User: What surface of potato beta-expansin does this antibody Fv cover?

Target: MAKFGQADQLRNLGRIDIYYKRVSCDHKQNIMFKVERGSNPHFLAIAIEAQNGDGDLSLVEIKHTNSNEWLHMQQMFGATWSINIYPDTQIPPFSIRLTSQNKHQVQADNVIPINWQAREIYYSNVNFSP

Starting Fv: VH: EVQLVESGGGVVQPGGSLRLSCVASGFTVSKRSMNWVRQAPGKGLEWVAFVQGVLNRKYYAESVRGRFTISRDDSKNTVFLQMDSLRPEDTAIYYCAKELVYDPDNPNLNGLDHWGQGTLVTVSS VL: QSALTQPASVSGSPGQSITISCTGTTSDGGRYDNFSWYQQHPGKAPKAIIFDVKLASSGISNRFSGSKFGNTASLTISGLQAEDEADYYCAAYGDGGALLFGGGTKVTVL

Modelled complex:
Amino acid sequence: MAKFGQADQLRNLGRIDIYYKRVSCDHKQNIMFKVERGSNPHFLAIAIEAQNGDGDLSLVEIKHTNSNEWLHMQQMFGATWSINIYPDTQIPPFSIRLTSQNKHQVQADNVIPINWQAREIYYSNVNFSP
Amino acid sequence: EVQLVESGGGVVQPGGSLRLSCVASGFTVSKRSMNWVRQAPGKGLEWVAFVQGVLNRKYYAESVRGRFTISRDDSKNTVFLQMDSLRPEDTAIYYCAKELVYDPDNPNLNGLDHWGQGTLVTVSS
Amino acid sequence: QSALTQPASVSGSPGQSITISCTGTTSDGGRYDNFSWYQQHPGKAPKAIIFDVKLASSGISNRFSGSKFGNTASLTISGLQAEDEADYYCAAYGDGGALLFGGGTKVTVL
Repeated sequence: MAKFGQADQLRNLGRIDIYYKRVSCDHKQNIMFKVERGSNPHFLAIAIEAQNGDGDLSLVEIKHTNSNEWLHMQQMFGATWSINIYPDTQIPPFSIRLTSQNKHQVQADNVIPINWQAREIYYSNVNFSP
Repeated sequence: EVQLVESGGGVVQPGGSLRLSCVASGFTVSKRSMNWVRQAPGKGLEWVAFVQGVLNRKYYAESVRGRFTISRDDSKNTVFLQMDSLRPEDTAIYYCAKELVYDPDNPNLNGLDHWGQGTLVTVSS
Repeated sequence: QSALTQPASVSGSPGQSITISCTGTTSDGGRYDNFSWYQQHPGKAPKAIIFDVKLASSGISNRFSGSKFGNTASLTISGLQAEDEADYYCAAYGDGGALLFGGGTKVTVL
């Protein structure tokens, strides 16, 4: 649980540290990409999490290292989007571009690394404005 | 013209080893994902392993993981399948196959566009 | 059996059309929308016939056609001829990077 605008920090190192779950009402949290277990060199499925705002996306796009072209991903269910991969030409790292229902757009460059694996979580440095 | 020629099959006892070769012509194996697919007598096709072209990463069917190793020698344009700890159920014709070339006008096409004629592996006591 | 289900056999008379189905039994629908089809005559290597819904090459007769809906792909052979008598396999990529093959369909021309 987060409590906006506040952070408690124990600063006394020589005594009992009673660790609270820190409650912050405004955690800065960047968008995360969870690679689904069924992903493989021919198929990428990602769950997109920790979006600010209402969380509704109208478009998710992917760009591989050797292209300037943004390819549309297909929504499978909920926050999970997928695309077929040609492993001989579509070389990671991959960049992901997200478009909200309100037409706001954020871009996570090279967020899916060259050694990506199913079930891994990759953290971006971006989010939508609240 | 793309051609794939497999060799190295033969008769071996259970627990033995064989190394299959697939010599390619008409394309560069280091730029294409290459697959081994096997077919036991009277049975269907079973994927065995593949190696990615550019990244050279390797993937195996669960039935062969830890026993088979796919590799390649780019200077000879050749893909190999090292088969260790062979079992009678590994008896099959082993085919080498090439993945199709990406076509941006048809971005959803996947599959194996060229196949060799196969090499027979028999594991018998 | 494989995660891709095909009928064991289909038969037809010369000149008729036949259809072979291939249905995925796991994974969500988006994953099974890129099927491929292979023909294998006795004693021969498999040959690609269809990628997705398109002929695999210009050397493949246009009597072959592919279609798909959801997790099911269909191969149709129109104007059935004696040389179409063969085994037919569908394939799709599945969990763990495996290329999954269906169990095969024997086509008999009566």

Model: Mostly loops, around Asn40 to His42 and Tyr86 to Pro92, plus Ile114 and adjoining strands. All structures and binding changes here are computed predictions, not observations. Numbering is sequential along each chain; binder residues are marked VH or VL, and unmarked ones are the target's. Each mutant is compared with the reference, the best design so far.

User: What happens with glycine in place of VL Arg31?

Model: The arginine rests against Phe43, yet predicted affinity is about the same without it. Glycine makes no lasting contact, while VH Leu100 gains one with Tyr86. The arginine seems dispensable.

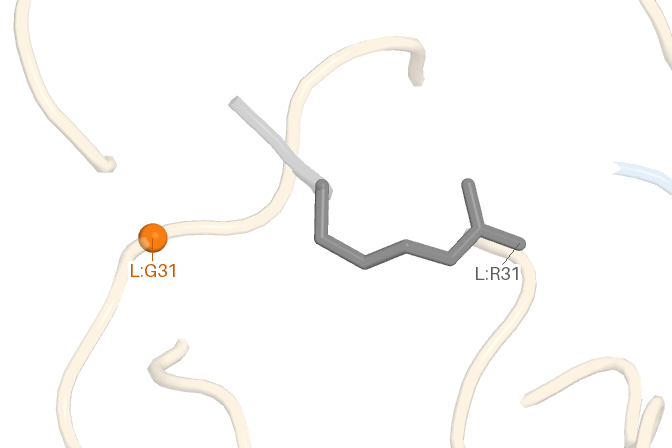
Glycine in place of VL Arg31, with no target residue near enough to draw; close-ups show old side chains gray, new ones orange and target residues blue. Dashes in these pictures mark polar contacts in a single prediction; the text counts only contacts that most of the models share.

User: And histidine in place of VL Asn34, which grazes Asn84?

Model: The calculation has no real preference. Histidine lies against Asn84 and hydrogen-bonds to it, perhaps only repaying the cost of taking polar groups out of water.

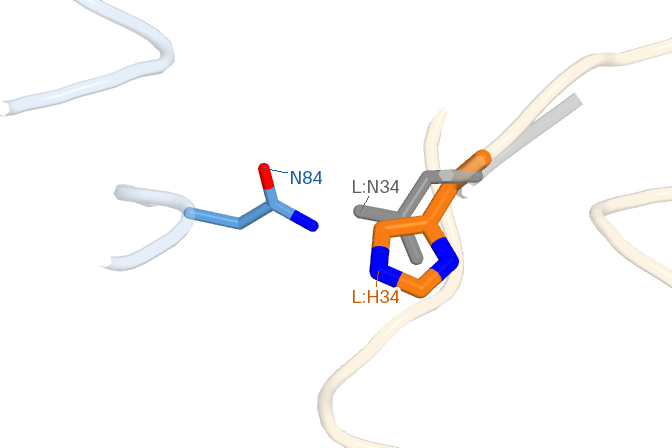
Histidine in place of VL Asn34, with target Asn84.

User: What about phenylalanine in place of VH Arg32, with leucine in place of VL Tyr93?

Model: The arginine brushes Asp88, and the tyrosine sits against His42. The pair is disfavored by the calculation, and no reliable pose emerges. Losing either a positive charge near Asp88 or a ring against His42 could be responsible.

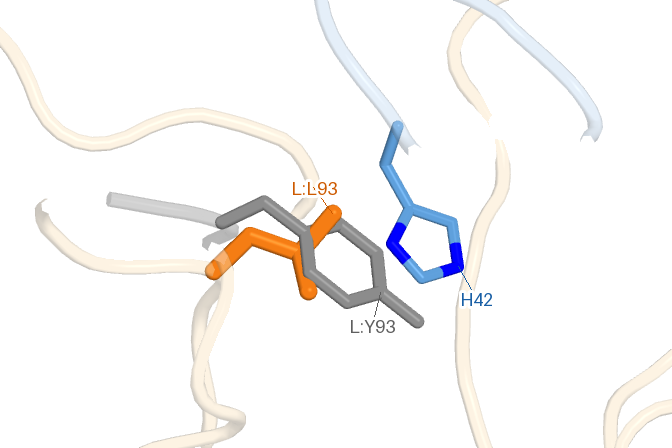
Leucine in place of VL Tyr93, with target His42.

User: How does glutamine in place of VH Leu55 fare?

Model: Leucine nestles against Pro92 and Ile114. Predicted affinity is lower with glutamine, and the pose is uncertain. A polar amide probably suits this hydrophobic patch poorly.

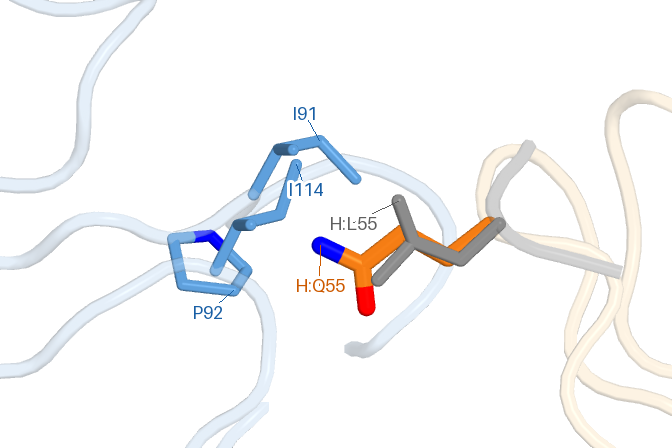
Glutamine in place of VH Leu55, with target Ile91, Pro92 and Ile114.

User: Serine in place of VH Tyr102, whose ring lies against Tyr86 and Thr89?

Model: That is predicted to destabilize the complex. Serine scarcely reaches either residue, and VH Leu109 loses its backbone hydrogen bond to Tyr86. The large ring likely supplies packing and steadies the loop.

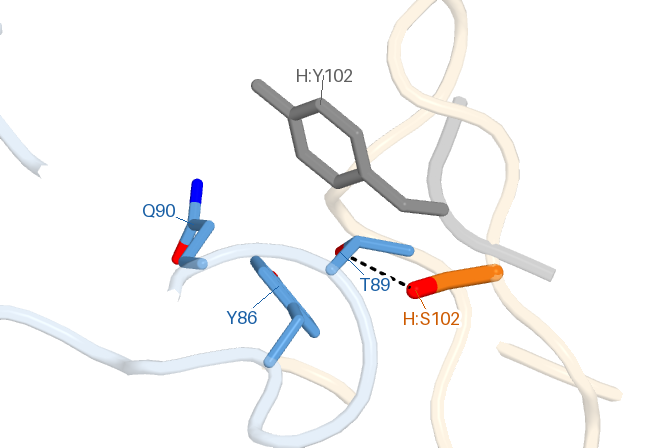
Serine in place of VH Tyr102, with target Tyr86, Thr89 and Gln90.

User: What does serine in place of VL Asn34 do?

Model: Asparagine meets Asn84 only lightly, and predicted affinity hardly moves. Serine's contact is similarly faint, and VH Asn108 loses a backbone hydrogen bond to Tyr86. With histidine also tolerated, this position appears permissive.

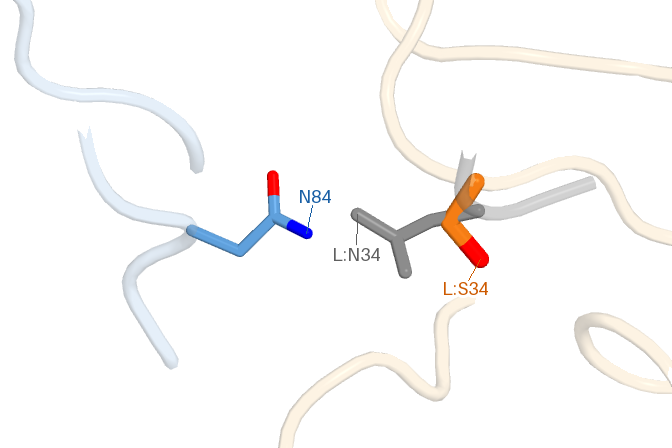
Serine in place of VL Asn34, with target Asn84.

User: And isoleucine in place of VH Leu55, against Pro92 and Ile114?

Model: The calculation rates them about equally. Isoleucine keeps those contacts and adds Ile91, VH Phe50 reaches Pro87, and VH Arg57 hydrogen-bonds to the backbone of Asn115 and Trp116. Staying hydrophobic probably preserves the fit, but the extra contacts bring no predicted gain.

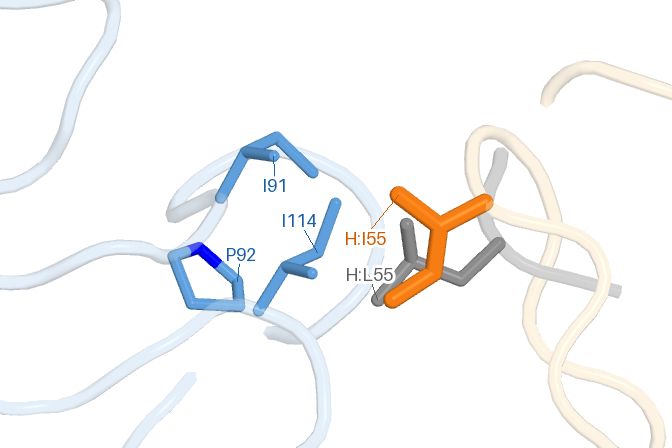
Isoleucine in place of VH Leu55, with target Ile91, Pro92 and Ile114.

User: What about tyrosine in place of VH Val54, with isoleucine in place of VL Asp28?

Model: The valine leans on Ile91; the aspartate has no consistent partner. Predicted affinity is essentially unchanged. Tyrosine still meets Ile91, suggesting room for a ring, and isoleucine finds no partner. A backbone hydrogen bond to Tyr86 passes from VH Asn108 to VH Asn106, and VH Glu99 no longer sits near the like-charged Asp88.

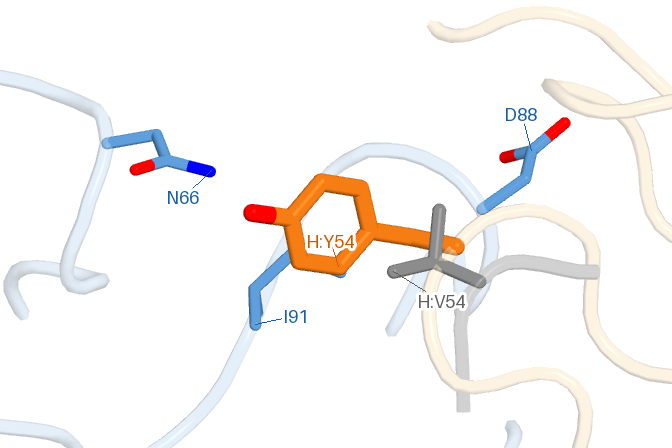
Tyrosine in place of VH Val54, with target Asn66, Asp88 and Ile91.

User: Tyrosine in place of both VH Gly53 and VL Asp28?

Model: The glycine makes a backbone hydrogen bond with Asp88, while the aspartate has no regular contact. This mutant is strongly disfavored by the calculation and has no dependable pose. Crowding near Asp88 is plausible, but neither mutation is tested alone.

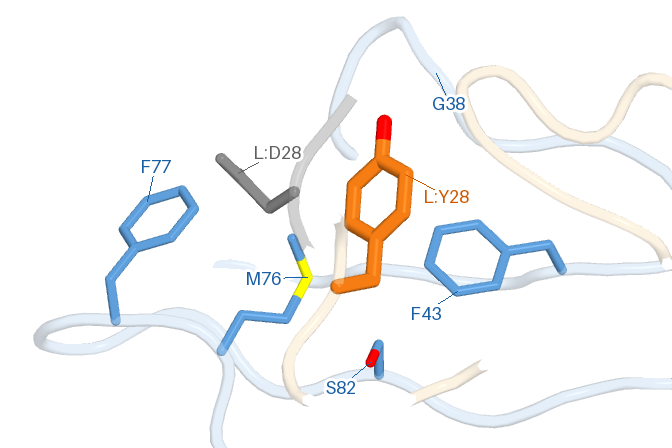
Tyrosine in place of VL Asp28, with target Gly38, Phe43, Met76, Phe77 and Ser82.

User: How about proline in place of VH Val101, which has no stable target contact?

Model: Predicted affinity is higher, and this mutant becomes the reference. Proline only skims Tyr86, VH Leu55 gains Ile91, and VH Asn106 replaces VH Asn108 in backbone bonding to Tyr86. Proline restricts backbone motion, so it may hold CDR-H3 in a suitable shape.

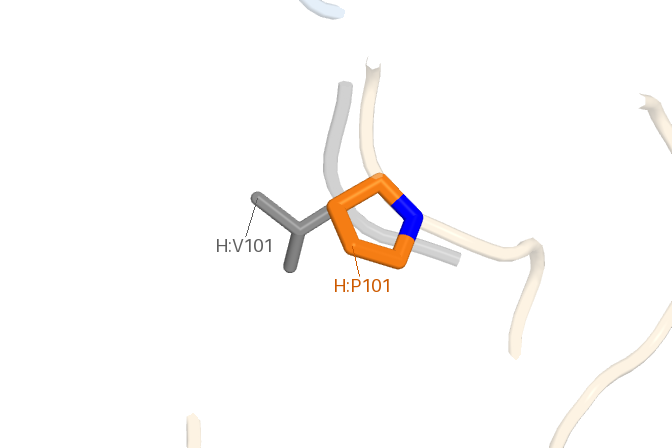
Proline in place of VH Val101, with no target residue near enough to draw.

User: On that reference, what does glutamate in place of VL Gly94 do?

Model: Glycine makes a backbone hydrogen bond with Asn40. The mutation is predicted to destabilize the complex. That bond gives way to a glancing contact, although VL Asp95 now meets Gly38. The loop may need glycine's small size or backbone freedom.

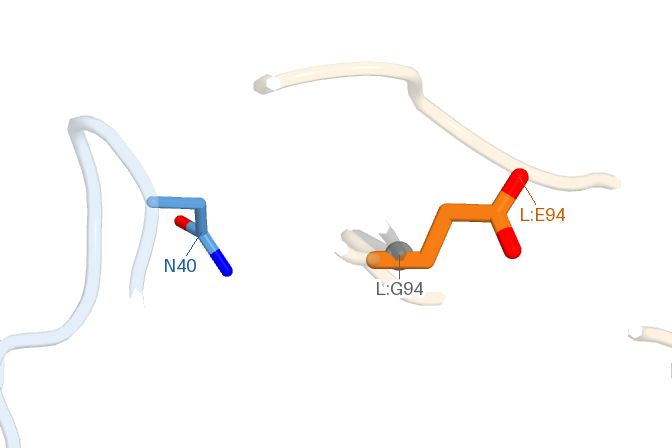
Glutamate in place of VL Gly94, with target Asn40.

User: And isoleucine in place of VH Leu55, now that leucine touches Ile91, Pro92 and Ile114?

Model: Here it is disfavored by the calculation. Isoleucine misses Ile91, though VH Arg57 gains a hydrogen bond to the Trp116 backbone. The same mutation is neutral in the starting design, so its fit probably depends on the surrounding loops.

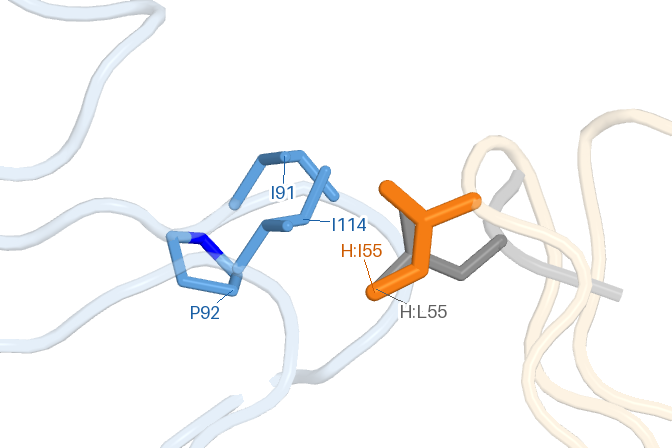
Isoleucine in place of VH Leu55 in the VH Pro101 design, with target Ile91, Pro92 and Ile114.

User: What about valine in place of VH Met34, with glycine in place of VL Arg31?

Model: The methionine has no persistent target contact, and the arginine now just grazes Met76. Together the mutations are predicted to stabilize the complex, and both enter the reference. Neither new residue holds a target contact. VL Asp33 settles against Phe43, while VH Leu55 loses Ile91 and VH Leu109 its backbone bond to Tyr86. These shifts do not clearly explain the gain. The glycine alone is neutral in the starting design, but that different background prevents crediting the valine.

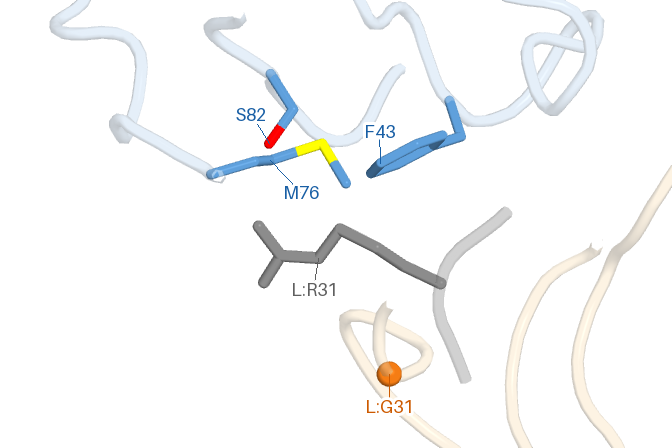
Glycine in place of VL Arg31, with target Phe43, Met76 and Ser82.

User: Valine in place of VH Leu55, with isoleucine in place of VL Tyr93?

Model: The leucine covers Pro92 and Ile114, and the tyrosine covers His42. Predicted affinity is much lower, with no trustworthy pose. Smaller side chains may leave gaps at both sites, though their effects cannot be separated.

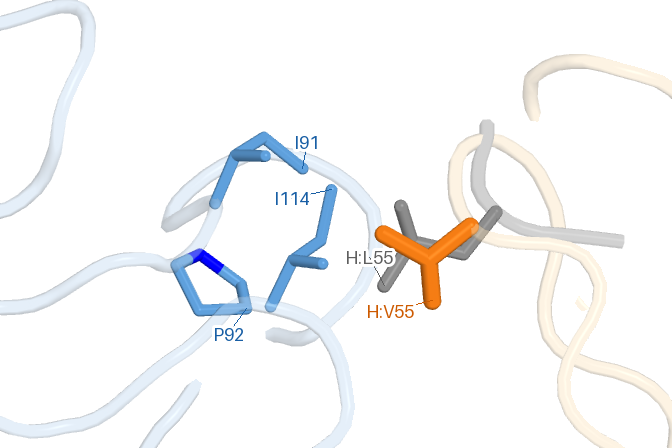
Valine in place of VH Leu55, with target Ile91, Pro92 and Ile114.

User: How does histidine in place of VH Ser33 fare?

Model: Serine hydrogen-bonds to Asp88 through both side chain and backbone. Histidine is predicted to destabilize the complex greatly, leaving the pose unresolved. Its ring is probably too bulky where a small hydroxyl fits.

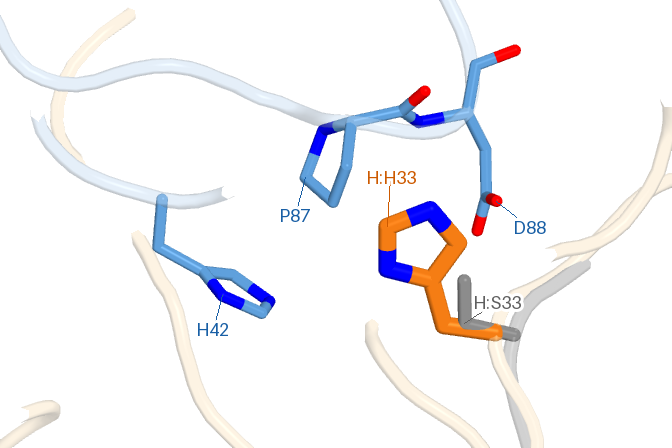
Histidine in place of VH Ser33, with target His42, Pro87 and Asp88.

User: And alanine in place of VH Leu109, which now makes a backbone hydrogen bond with Asn84?

Model: It is favored by the calculation and joins the reference. The backbone bond remains, and VL Asp28 gains a salt bridge with Arg37. Trimming the side chain may let the Fv settle differently.

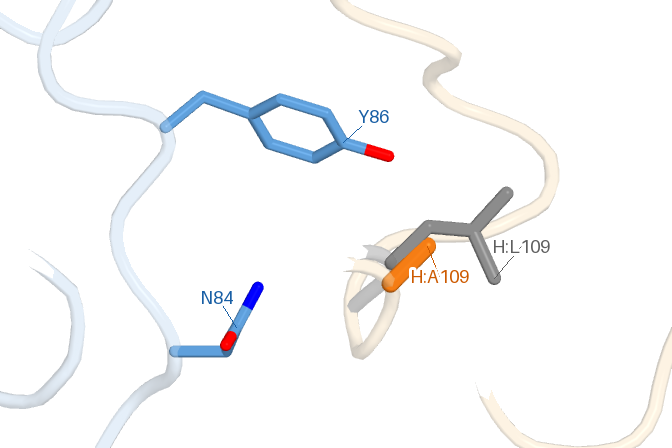
Alanine in place of VH Leu109, with target Asn84 and Tyr86.

User: What about glutamine in place of VL Tyr93, which lies against His42?

Model: Predicted affinity is lower. Glutamine still contacts His42 and adds a hydrogen bond, but a flexible amide apparently cannot replace the broad aromatic face.

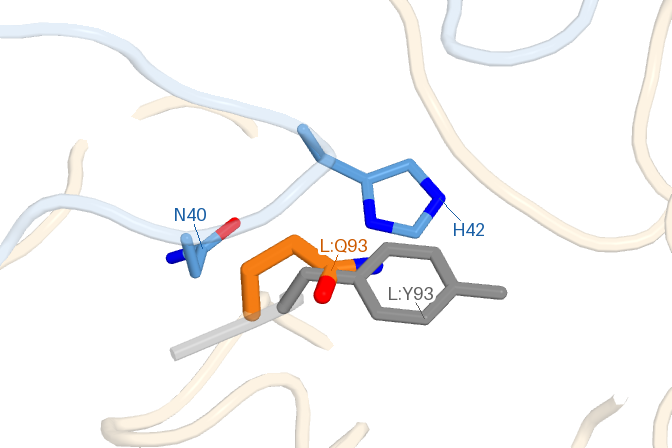
Glutamine in place of VL Tyr93, with target Asn40 and His42.

User: Which design is best overall?

Model: The one carrying VH Val34, VH Pro101, VH Ala109 and VL Gly31. Its predicted affinity is much higher than the starting design's, and its interface is modelled with confidence.

Final Fv: VH: EVQLVESGGGVVQPGGSLRLSCVASGFTVSKRSVNWVRQAPGKGLEWVAFVQGVLNRKYYAESVRGRFTISRDDSKNTVFLQMDSLRPEDTAIYYCAKELPYDPDNPNANGLDHWGQGTLVTVSS VL: QSALTQPASVSGSPGQSITISCTGTTSDGGGYDNFSWYQQHPGKAPKAIIFDVKLASSGISNRFSGSKFGNTASLTISGLQAEDEADYYCAAYGDGGALLFGGGTKVTVL

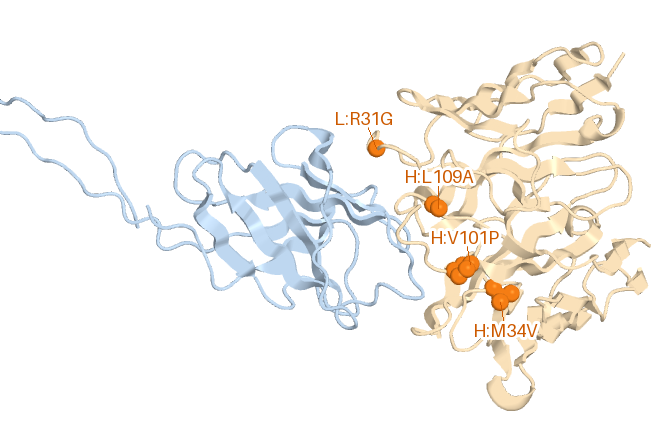
The final complex, target pale blue and binder pale orange, with side chains that differ from the start as orange spheres.

User: So what does this target want from a binder?

Model: The predictions favor small residues at Asp88: VH Ser33 for its hydroxyl and probably VH Gly53, with VH Arg32 adding a salt bridge in the final model. They favor aromatic rings at VL Tyr93 against His42 and VH Tyr102 against Tyr86 and Thr89, leucine at VH 55 on Pro92 and Ile114, and glycine at VL 94 beside Asn40.

CDR-H3 meets Asn84 and Tyr86 largely through its backbone, and the calculation prefers VH Pro101 and VH Ala109 there, perhaps for loop shape. VH Val34 and VL Gly31 are favored only as a pair.

The predictions argue against bulk at VH 33, glutamate at VL 94, and trading the aromatic rings or VH Leu55 for polar side chains, even when a new hydrogen bond forms.